Designing a nanobody against an ArsC family reductase

A tryptophan on a beta strand marks this site on an ArsC family reductase from Pseudomonadota, with helices and arginine-bearing loops around it. The binder is a nanobody, and residues are numbered sequentially along each chain, not by an antibody scheme. All structures are computed, and each change in binding reflects a model's assessment of the interface rather than a measurement.

Target sequence: MSDPAVLFGIRSCDTVRKARRWLDQRGVAYRYHDLRDDGVEPADLTAWCEALGWEALLNRRSTTWRGLTDTQRAAAGDAEGACALLRTHPTLLRRPLLAVDGRYWAGFDEAAYRSLLGQS

Starting nanobody: QVQLQESGGGLVQAGGSLRLSCKASGITVSRNQMTWYRQAPGKERELVALIYAAGTTITVDSVKGRFTISRDNVQNTVYLEMNNLKPEDTAVYYCNARDGYDDAYYWGQGTQVTVSS

Predicted structure:
Amino acid sequence: MSDPAVLFGIRSCDTVRKARRWLDQRGVAYRYHDLRDDGVEPADLTAWCEALGWEALLNRRSTTWRGLTDTQRAAAGDAEGACALLRTHPTLLRRPLLAVDGRYWAGFDEAAYRSLLGQS
Amino acid sequence: QVQLQESGGGLVQAGGSLRLSCKASGITVSRNQMTWYRQAPGKERELVALIYAAGTTITVDSVKGRFTISRDNVQNTVYLEMNNLKPEDTAVYYCNARDGYDDAYYWGQGTQVTVSS
Repeated sequence: MSDPAVLFGIRSCDTVRKARRWLDQRGVAYRYHDLRDDGVEPADLTAWCEALGWEALLNRRSTTWRGLTDTQRAAAGDAEGACALLRTHPTLLRRPLLAVDGRYWAGFDEAAYRSLLGQS
Repeated sequence: QVQLQESGGGLVQAGGSLRLSCKASGITVSRNQMTWYRQAPGKERELVALIYAAGTTITVDSVKGRFTISRDNVQNTVYLEMNNLKPEDTAVYYCNARDGYDDAYYWGQGTQVTVSS
């Protein structure tokens, strides 16, 4: 028996609110995990980096990214540096992140959500 | 400029096979998320398979075991190998590139796949 889907995000993010509305309207069973309030488990971050790759995870349009030093941004030029930066700055993660039985989607895309969640 | 050019569609009898190709320019397939979508007449576009920059692949349950996504990084090309085709696989298949840097989506023009009974 598989675990329910998990939606990772930040409550104030417009795209996260949109994804939650979409899921709620369809009656999809999912758990919401707030990256700010609940933090990021190191094992989850490792799994995401290994599956998606670091480039898909970094949100370079975030306020957190714009607040980094030039040295910090330069360190995010490869997998090791980017994933280390994400561990210390989880608000750099692209949001929302949908996890379904070890399959992941960064962002909100209705077609992807329908397909990964088995919705028609 | 990013361009995606699908090819390999056509008419095939049920049980047959096709391989779709998506030649990319202006974007590197090995550094970005590449996805095949399809859309049948009167239906919403659906995700079929994707390959992440890291090489991890996902196929949706309806085509699992029959379709395989892969890529050739030298030719900058993504493939969808479709086996044991069924009439319900009939659709226009679209290649999509998702730029990891600016999160922009790029689409090909689509290639028609028709599976006859």

At the start, the target's Trp105 lies against the nanobody's Gln33, Leu47 and Leu50. CDR2 meets the helix around target Ala51, CDR3 reaches target Arg60 and Arg94, and the framework lies along the helix bearing target Arg114. Each round makes replacements in the best nanobody so far, called the parent.

What happens with asparagine in place of Tyr52 and proline in place of Ala54, both in CDR2? The nanobody is predicted to bind more tightly and becomes the parent. Asn52 gives up the tyrosine's hydrogen bond to the backbone of target Tyr104, forms one to the backbone of target Ala51, and still touches target Leu52. Pro54 rests on target Leu52 and Gly53, which alanine only grazed. A closer fit at the helix end may explain the gain, though neither replacement is tested alone.

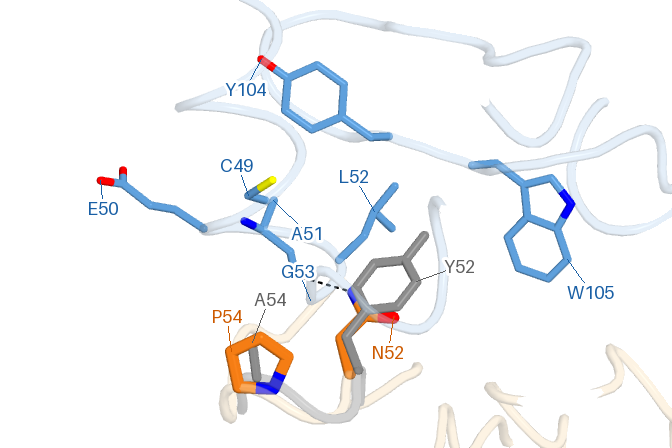
Asn52 and Pro54 near target Ala51, Leu52 and Gly53, with old side chains gray, new ones orange and target residues blue. Each close-up shows one of several predicted models, with close polar atoms joined by dashes; the discussion ignores those that don't recur across predictions.

What follows from isoleucine in place of Thr56 in CDR2, with serine in place of Arg98 and arginine in place of Tyr101 in CDR3? Computed binding drops sharply, and the parent stays. The model cannot place this variant reliably. Isoleucine lacks a hydroxyl to bond with the backbone of target Ala51, serine may be too short to reach that of target Ala106, and the new arginine could repel target Arg60.

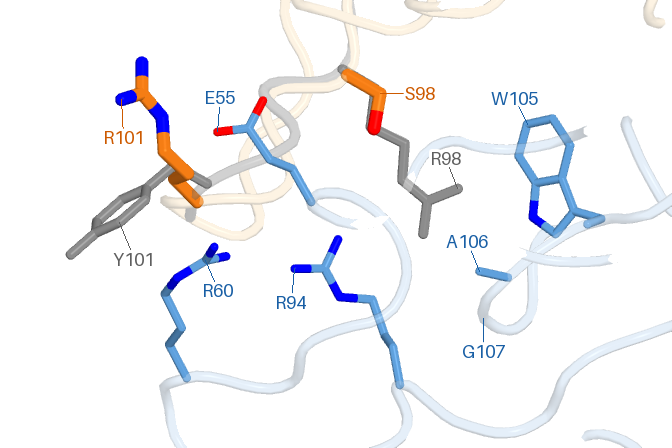
Ser98 and Arg101 laid onto the parent's pose near target Arg60, Arg94 and Ala106.

How does CDR3 fare with tyrosine in place of Asp102 and lysine in place of Tyr105? Computed binding goes up, and both replacements carry forward. Asp102 had no steady contact, whereas Tyr102 makes a backbone hydrogen bond with target Arg61. Lys105 forms a salt bridge with target Asp109, which the old tyrosine hardly reached. Either new link could be responsible.

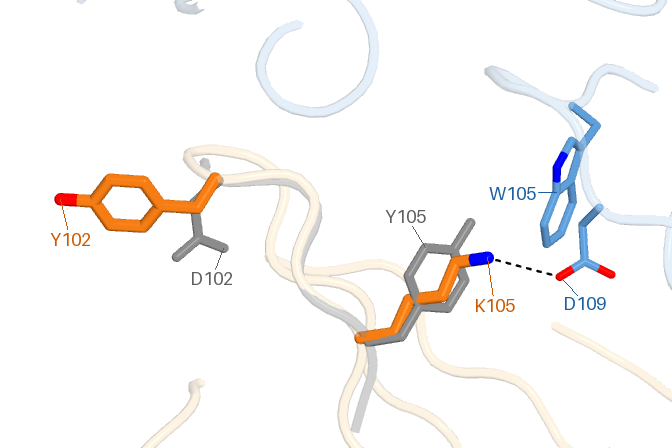
The Lys105 and Tyr102 replacements, with target Trp105 and Asp109.

What about isoleucine in place of Asn52 and proline in place of Gly100? Much weaker binding is predicted, so neither is kept. No dependable pose emerges. Isoleucine cannot supply the side-chain hydrogen bond to target Ala51, and proline, rigid and lacking an amide hydrogen, may disturb the CDR3 backbone where it bonds to target Arg94.

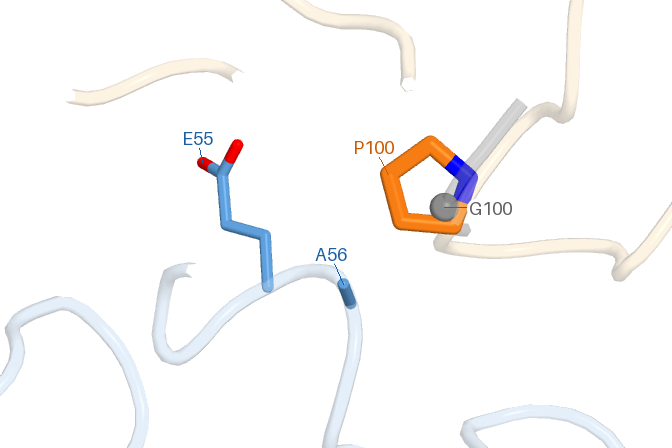
Proline at nanobody position 100 near target Glu55 and Ala56.

What comes of glutamine in place of Ala53 and phenylalanine in place of Arg98? This variant is predicted to bind more weakly and is set aside. Gln53, like alanine, only skims the target. Phe98 lies against target Arg94 but loses the hydrogen bond to the backbone of target Ala106. The nanobody's Asp103 gains a salt bridge with target Arg61, yet that and other new contacts apparently do not offset the losses.

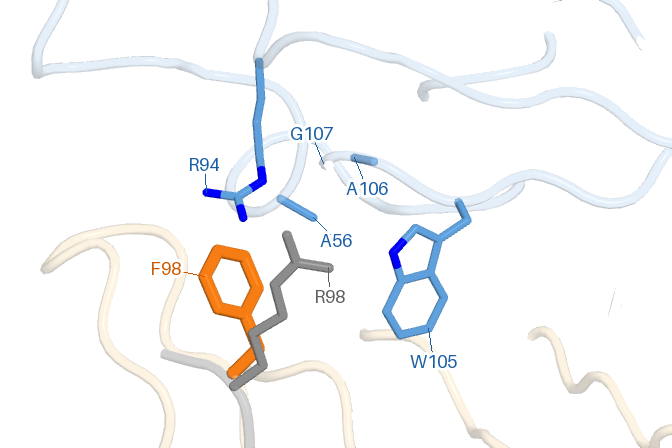
Phenylalanine at nanobody position 98 near target Arg94, Trp105 and Ala106.

What is the effect of proline in place of Thr28, serine in place of Gly100 and tryptophan in place of Lys105? Tighter binding is predicted, making this the new parent. Position 28, in CDR1, has no steady contact before or after. Ser100 keeps the backbone bond to target Arg94 and adds contact with target Glu55. The nanobody's new Trp105 trades the salt bridge for packing against target Trp105 and Asp109, a job suited to its broad ring. Nanobody Tyr101 and Tyr102 also engage target Arg60 and Arg61 more fully, so the gain may be spread along CDR3.

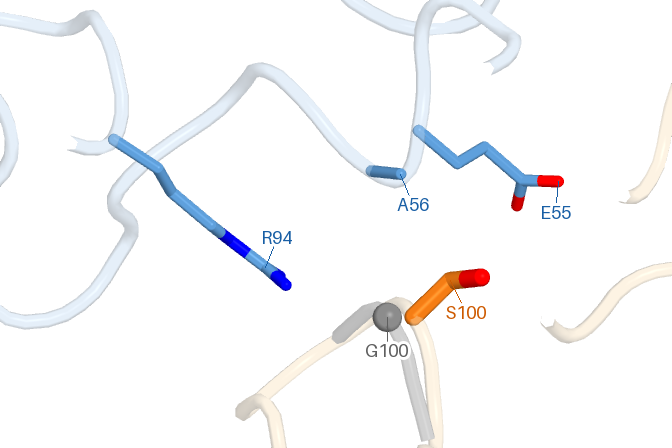
Serine at nanobody position 100 beside target Glu55, Ala56 and Arg94.

How does the nanobody respond to isoleucine in place of both Leu50 and Tyr101, with glutamate in place of Asp103? Computed binding goes down, and the parent is retained. Ile50 still meets target Trp105, and Glu103 preserves the salt bridge with target Arg94. Ile101, however, loses the backbone bond and most of the contact with target Arg60. A flat ring may suit that arginine better than a branched chain does.

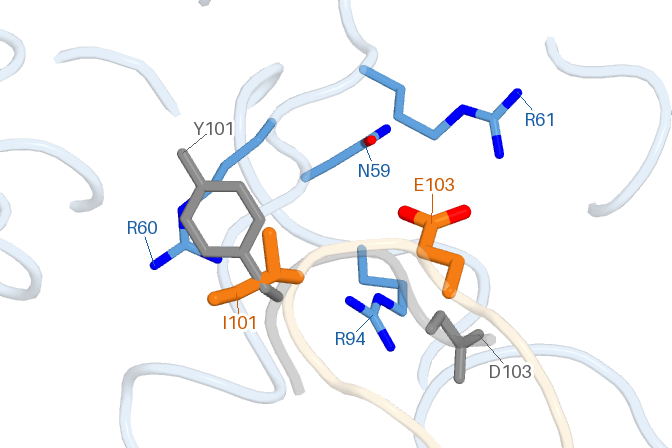
Glu103 and Ile101 near target Arg60, Arg61 and Arg94.

What results from asparagine in place of Thr56 and aspartate in place of Ser100? The variant is predicted to bind far more weakly and is dropped. Locally it looks sound: Asn56 bonds to the backbone of target Glu50 and Ala51, and Asp100 adds a salt bridge with target Arg94. But nanobody Gln33 and Arg98 come away from target Trp105, suggesting that the new polar links do not repay lost packing.

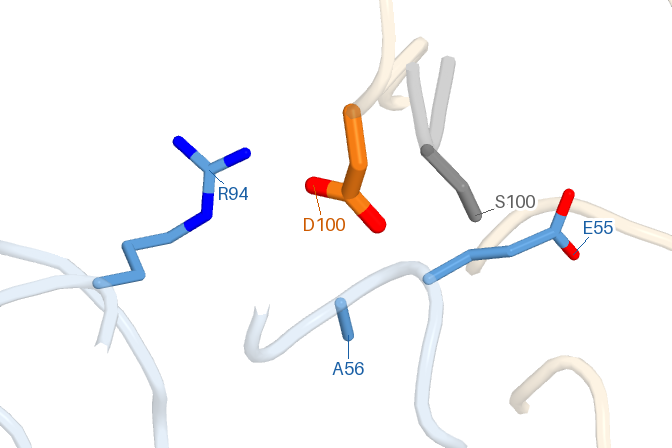
Aspartate at nanobody position 100 near target Glu55, Ala56 and Arg94.

What happens with leucine in place of Arg31 and isoleucine in place of Tyr102? Computed binding falls steeply, leaving the parent unchanged. The pose is too uncertain to interpret. Leucine cannot reproduce the CDR1 salt bridge with target Glu55, and isoleucine removes the ring that lay against target Arg61.

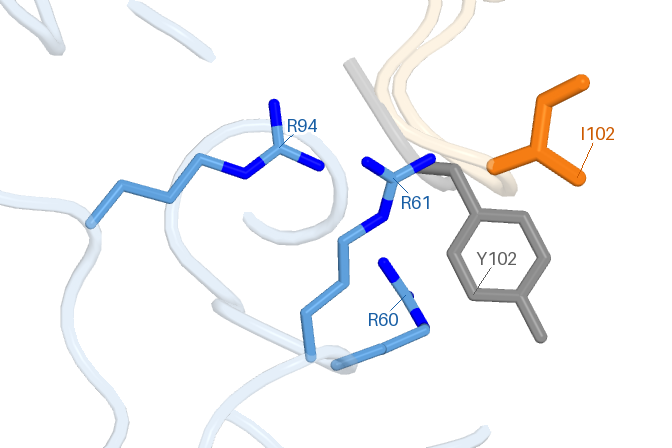
Ile102 laid onto the parent's pose near target Arg60, Arg61 and Arg94.

What about serine in place of Thr56 and glutamine in place of the nanobody's Trp105? Predicted binding is much weaker, and both are discarded. Ser56 keeps threonine's contacts with target Ala51. Gln105 leaves target Trp105 and scarcely reaches target Asp109, while CDR3 loosens its hold on target Arg60 and Arg61. The missing ring is the more visible change, but serine may contribute.

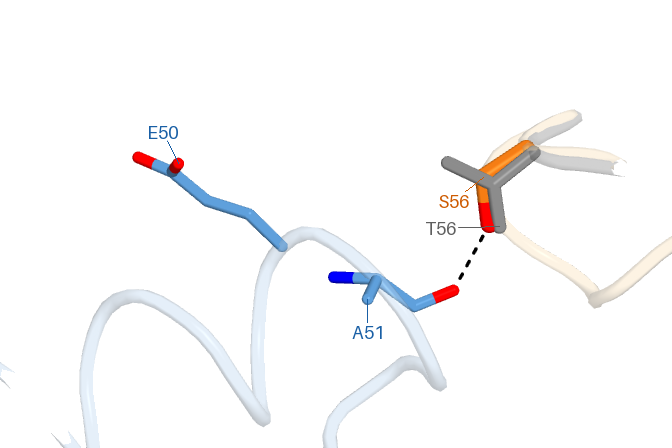
Serine at nanobody position 56 beside target Glu50 and Ala51.

How does CDR2 fare with alanine in place of Pro54, serine in place of Thr56 and valine in place of Ile58? Computed binding goes down a long way, and the parent stands. Ala54 merely brushes target Leu52 and Gly53, Ser56 again holds target Ala51, and Val58 keeps target Arg103 but loses target Leu116. Each side chain is smaller, so the loop probably fills the surface less well.

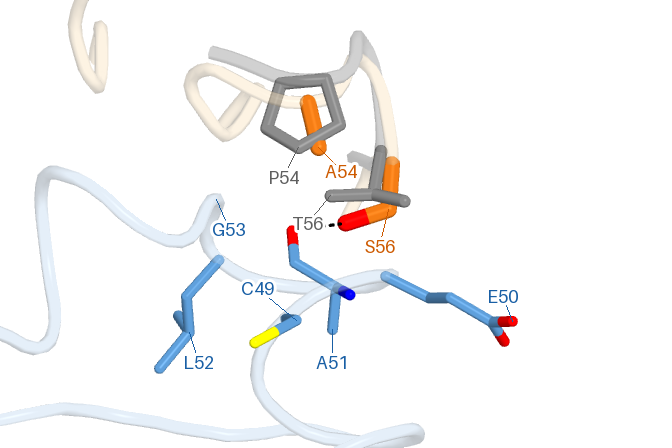
Ala54 and Ser56 near target Ala51, Leu52 and Gly53.

What follows from lysine in place of Arg98 and isoleucine in place of Tyr102? The nanobody is predicted to bind far more weakly, so neither carries forward. No convincing complex is found. Lysine keeps the charge but lacks arginine's flat end group, which may suit target Trp105 and the backbone of target Ala106. Ile102 also appeared in an earlier steep decline, so lysine cannot be singled out.

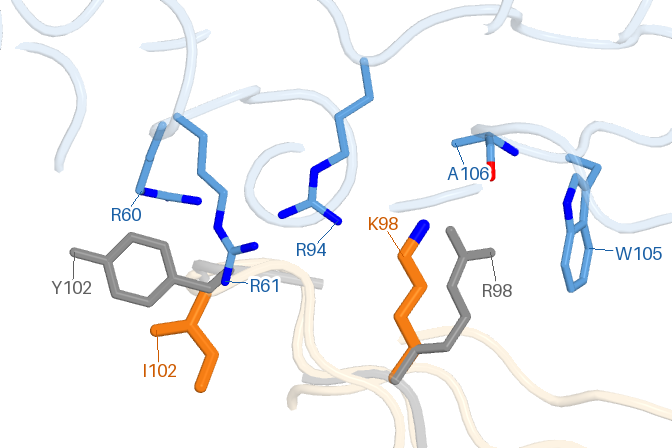
Lys98 and Ile102 laid onto the parent's pose near target Arg61, Trp105 and Ala106.

What comes of asparagine in place of Arg31, threonine in place of Ala53 and tyrosine in place of the nanobody's Trp105? A large loss of binding is predicted, and the parent remains. Asn31 abandons target Glu55 for target Trp105 and Ala106, and Thr53 also meets that tryptophan. Tyr105 makes no steady contact, and framework Tyr37 leaves target Asp109 and Ala111. The nanobody appears to have shifted into a less favorable position.

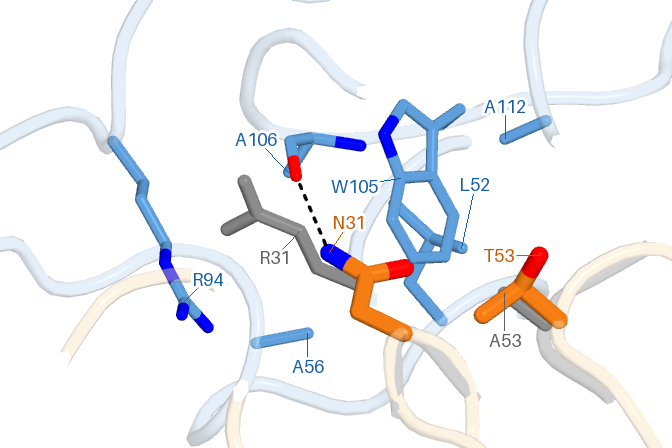
Asn31 and Thr53 near target Trp105 and Ala106, with the parent laid onto the new pose.

What is the effect of asparagine in place of Gln33 and histidine in place of Pro54? Computed binding drops heavily, and neither is adopted. With no trustworthy pose, the cause is uncertain. The shorter asparagine may fall short of target Trp105, while histidine may crowd target Leu52 and Gly53.

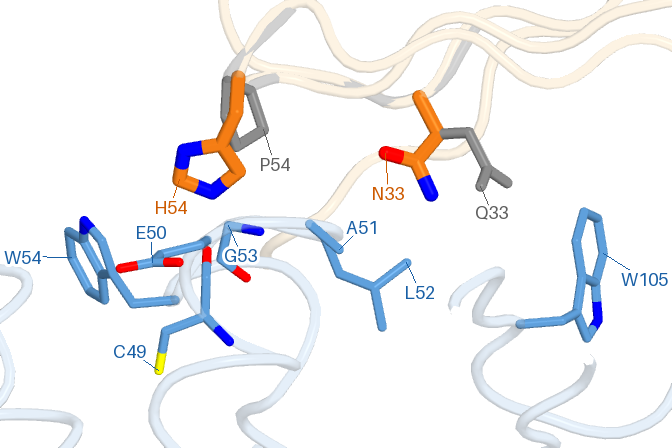
Asn33 and His54 laid onto the parent's pose near target Leu52, Gly53 and Trp105.

How does CDR3 respond to arginine in place of Ser100 and glutamate in place of Tyr101? Far weaker binding is expected, so the parent is kept. The new charges look complementary to target Glu55 and Arg60, yet the model settles on no clear pose. Arginine may be too bulky here and may repel target Arg94, while glutamate sacrifices the ring against target Arg60.

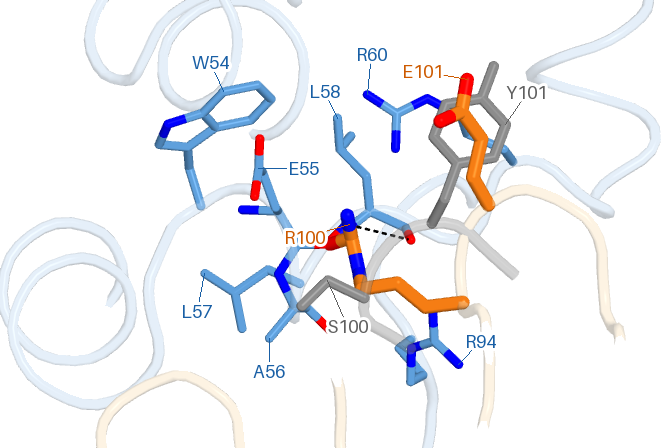
Arg100 and Glu101 near target Glu55, Arg60 and Arg94.

What results from asparagine in place of Arg31, isoleucine in place of Leu50 and phenylalanine in place of Tyr102? Computed binding goes down sharply, and the variant is dropped. Its placement is unreliable. Ile50 kept its contact with target Trp105 in an earlier round, and Phe102 retains a ring. Losing the salt bridge to target Glu55 is a plausible cause, since every variant lacking Arg31 fares much worse in the predictions.

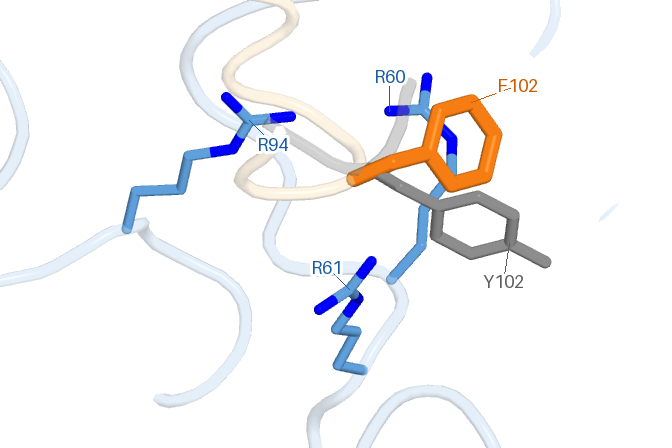
Phe102 laid onto the parent's pose near target Arg60, Arg61 and Arg94.

What happens with methionine in place of Leu50 and phenylalanine in place of Tyr101? The variant is predicted to bind more weakly, and the parent holds. Met50 still touches target Trp105, and Phe101 stays against target Arg60 but loses its backbone bond. Nanobody Arg98 and Trp105 both slip off the target's tryptophan, suggesting that even conservative replacements can unsettle this cluster.

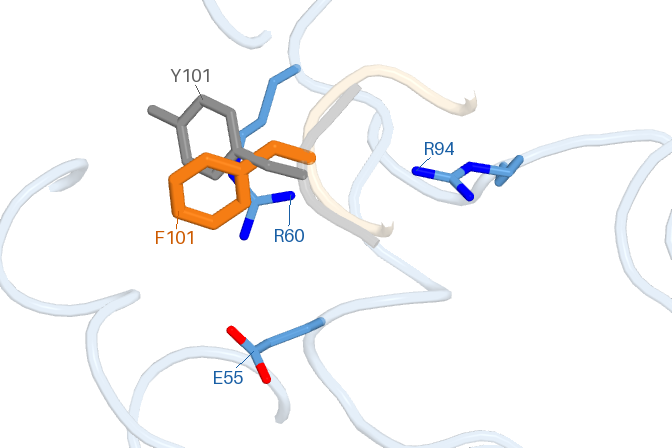
Phenylalanine at nanobody position 101 near target Glu55, Arg60 and Arg94.

What about aspartate in place of Tyr102 and tyrosine in place of the nanobody's Trp105? Computed binding goes down, so this return to the starting residues is not kept. Despite its opposite charge, Asp102 hardly contacts target Arg61. Tyr105 hydrogen-bonds to target Asp109 but no longer lies against target Trp105, and framework Tyr37 loses its own bond to that aspartate. Reduced packing at both positions may explain the decline.

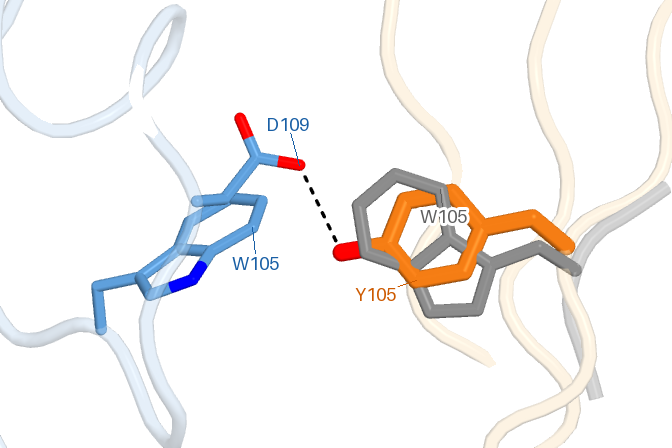
Tyrosine at nanobody position 105 near target Trp105 and Asp109.

What follows from aspartate in place of Asn52 and phenylalanine in place of Tyr101? Much weaker binding is predicted, and the parent stays. The model offers no firm pose. Phe101 accompanied a milder loss before, which casts suspicion on Asp52: unlike asparagine, its charged side chain cannot donate a hydrogen bond to the backbone of target Ala51.

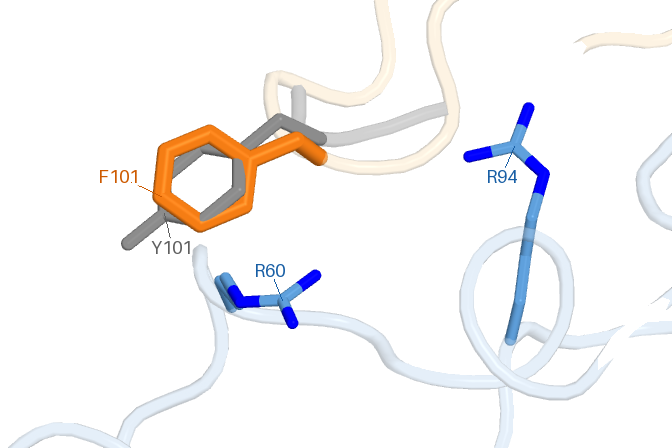
Phenylalanine at nanobody position 101 beside target Arg60 and Arg94.

The best design overall comes from the sixth round and carries Pro28, Asn52, Pro54, Ser100, Tyr102 and Trp105. It is predicted to bind far more tightly than the starting nanobody, with a confidently modelled interface.

Final nanobody: QVQLQESGGGLVQAGGSLRLSCKASGIPVSRNQMTWYRQAPGKERELVALINAPGTTITVDSVKGRFTISRDNVQNTVYLEMNNLKPEDTAVYYCNARDSYYDAWYWGQGTQVTVSS

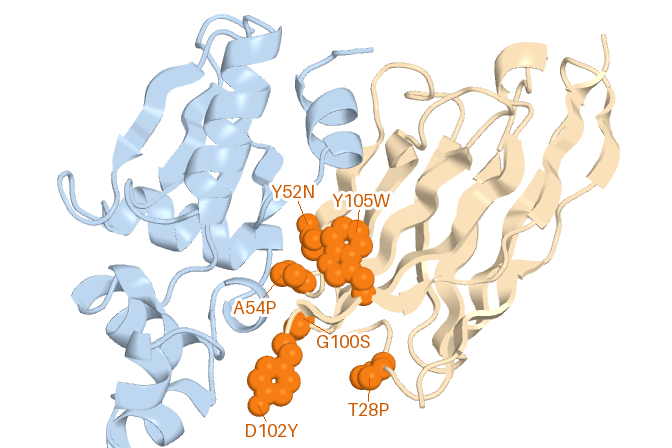
The final complex, with the target pale blue, the nanobody pale orange and side chains that differ from the start as orange spheres.

The predictions favor surrounding target Trp105 with the nanobody's Gln33, Leu47, Leu50, Arg98 and a tryptophan at 105. In CDR2 they favor a hydrogen-bond donor at 52 and threonine at 56 for the backbone of target Ala51, proline at 54 against target Leu52 and Gly53, and isoleucine at 58 reaching target Leu116. In CDR3 they favor a small, neutral serine at 100, tyrosines at 101 and 102 against target Arg60 and Arg61, and an acid at 103 facing target Arg94. Nanobody Arg31 pairs with target Glu55, while framework Tyr37, Glu44 and Arg45, never varied, hold target Asp109 and Arg114.

The predictions discourage shrinking the CDR2 side chains, replacing Arg31 or Arg98, putting proline or a charge at 100, and exchanging the CDR3 rings for charged or branched residues. Because every round combines replacements, these preferences are firmer as a pattern than at any single position.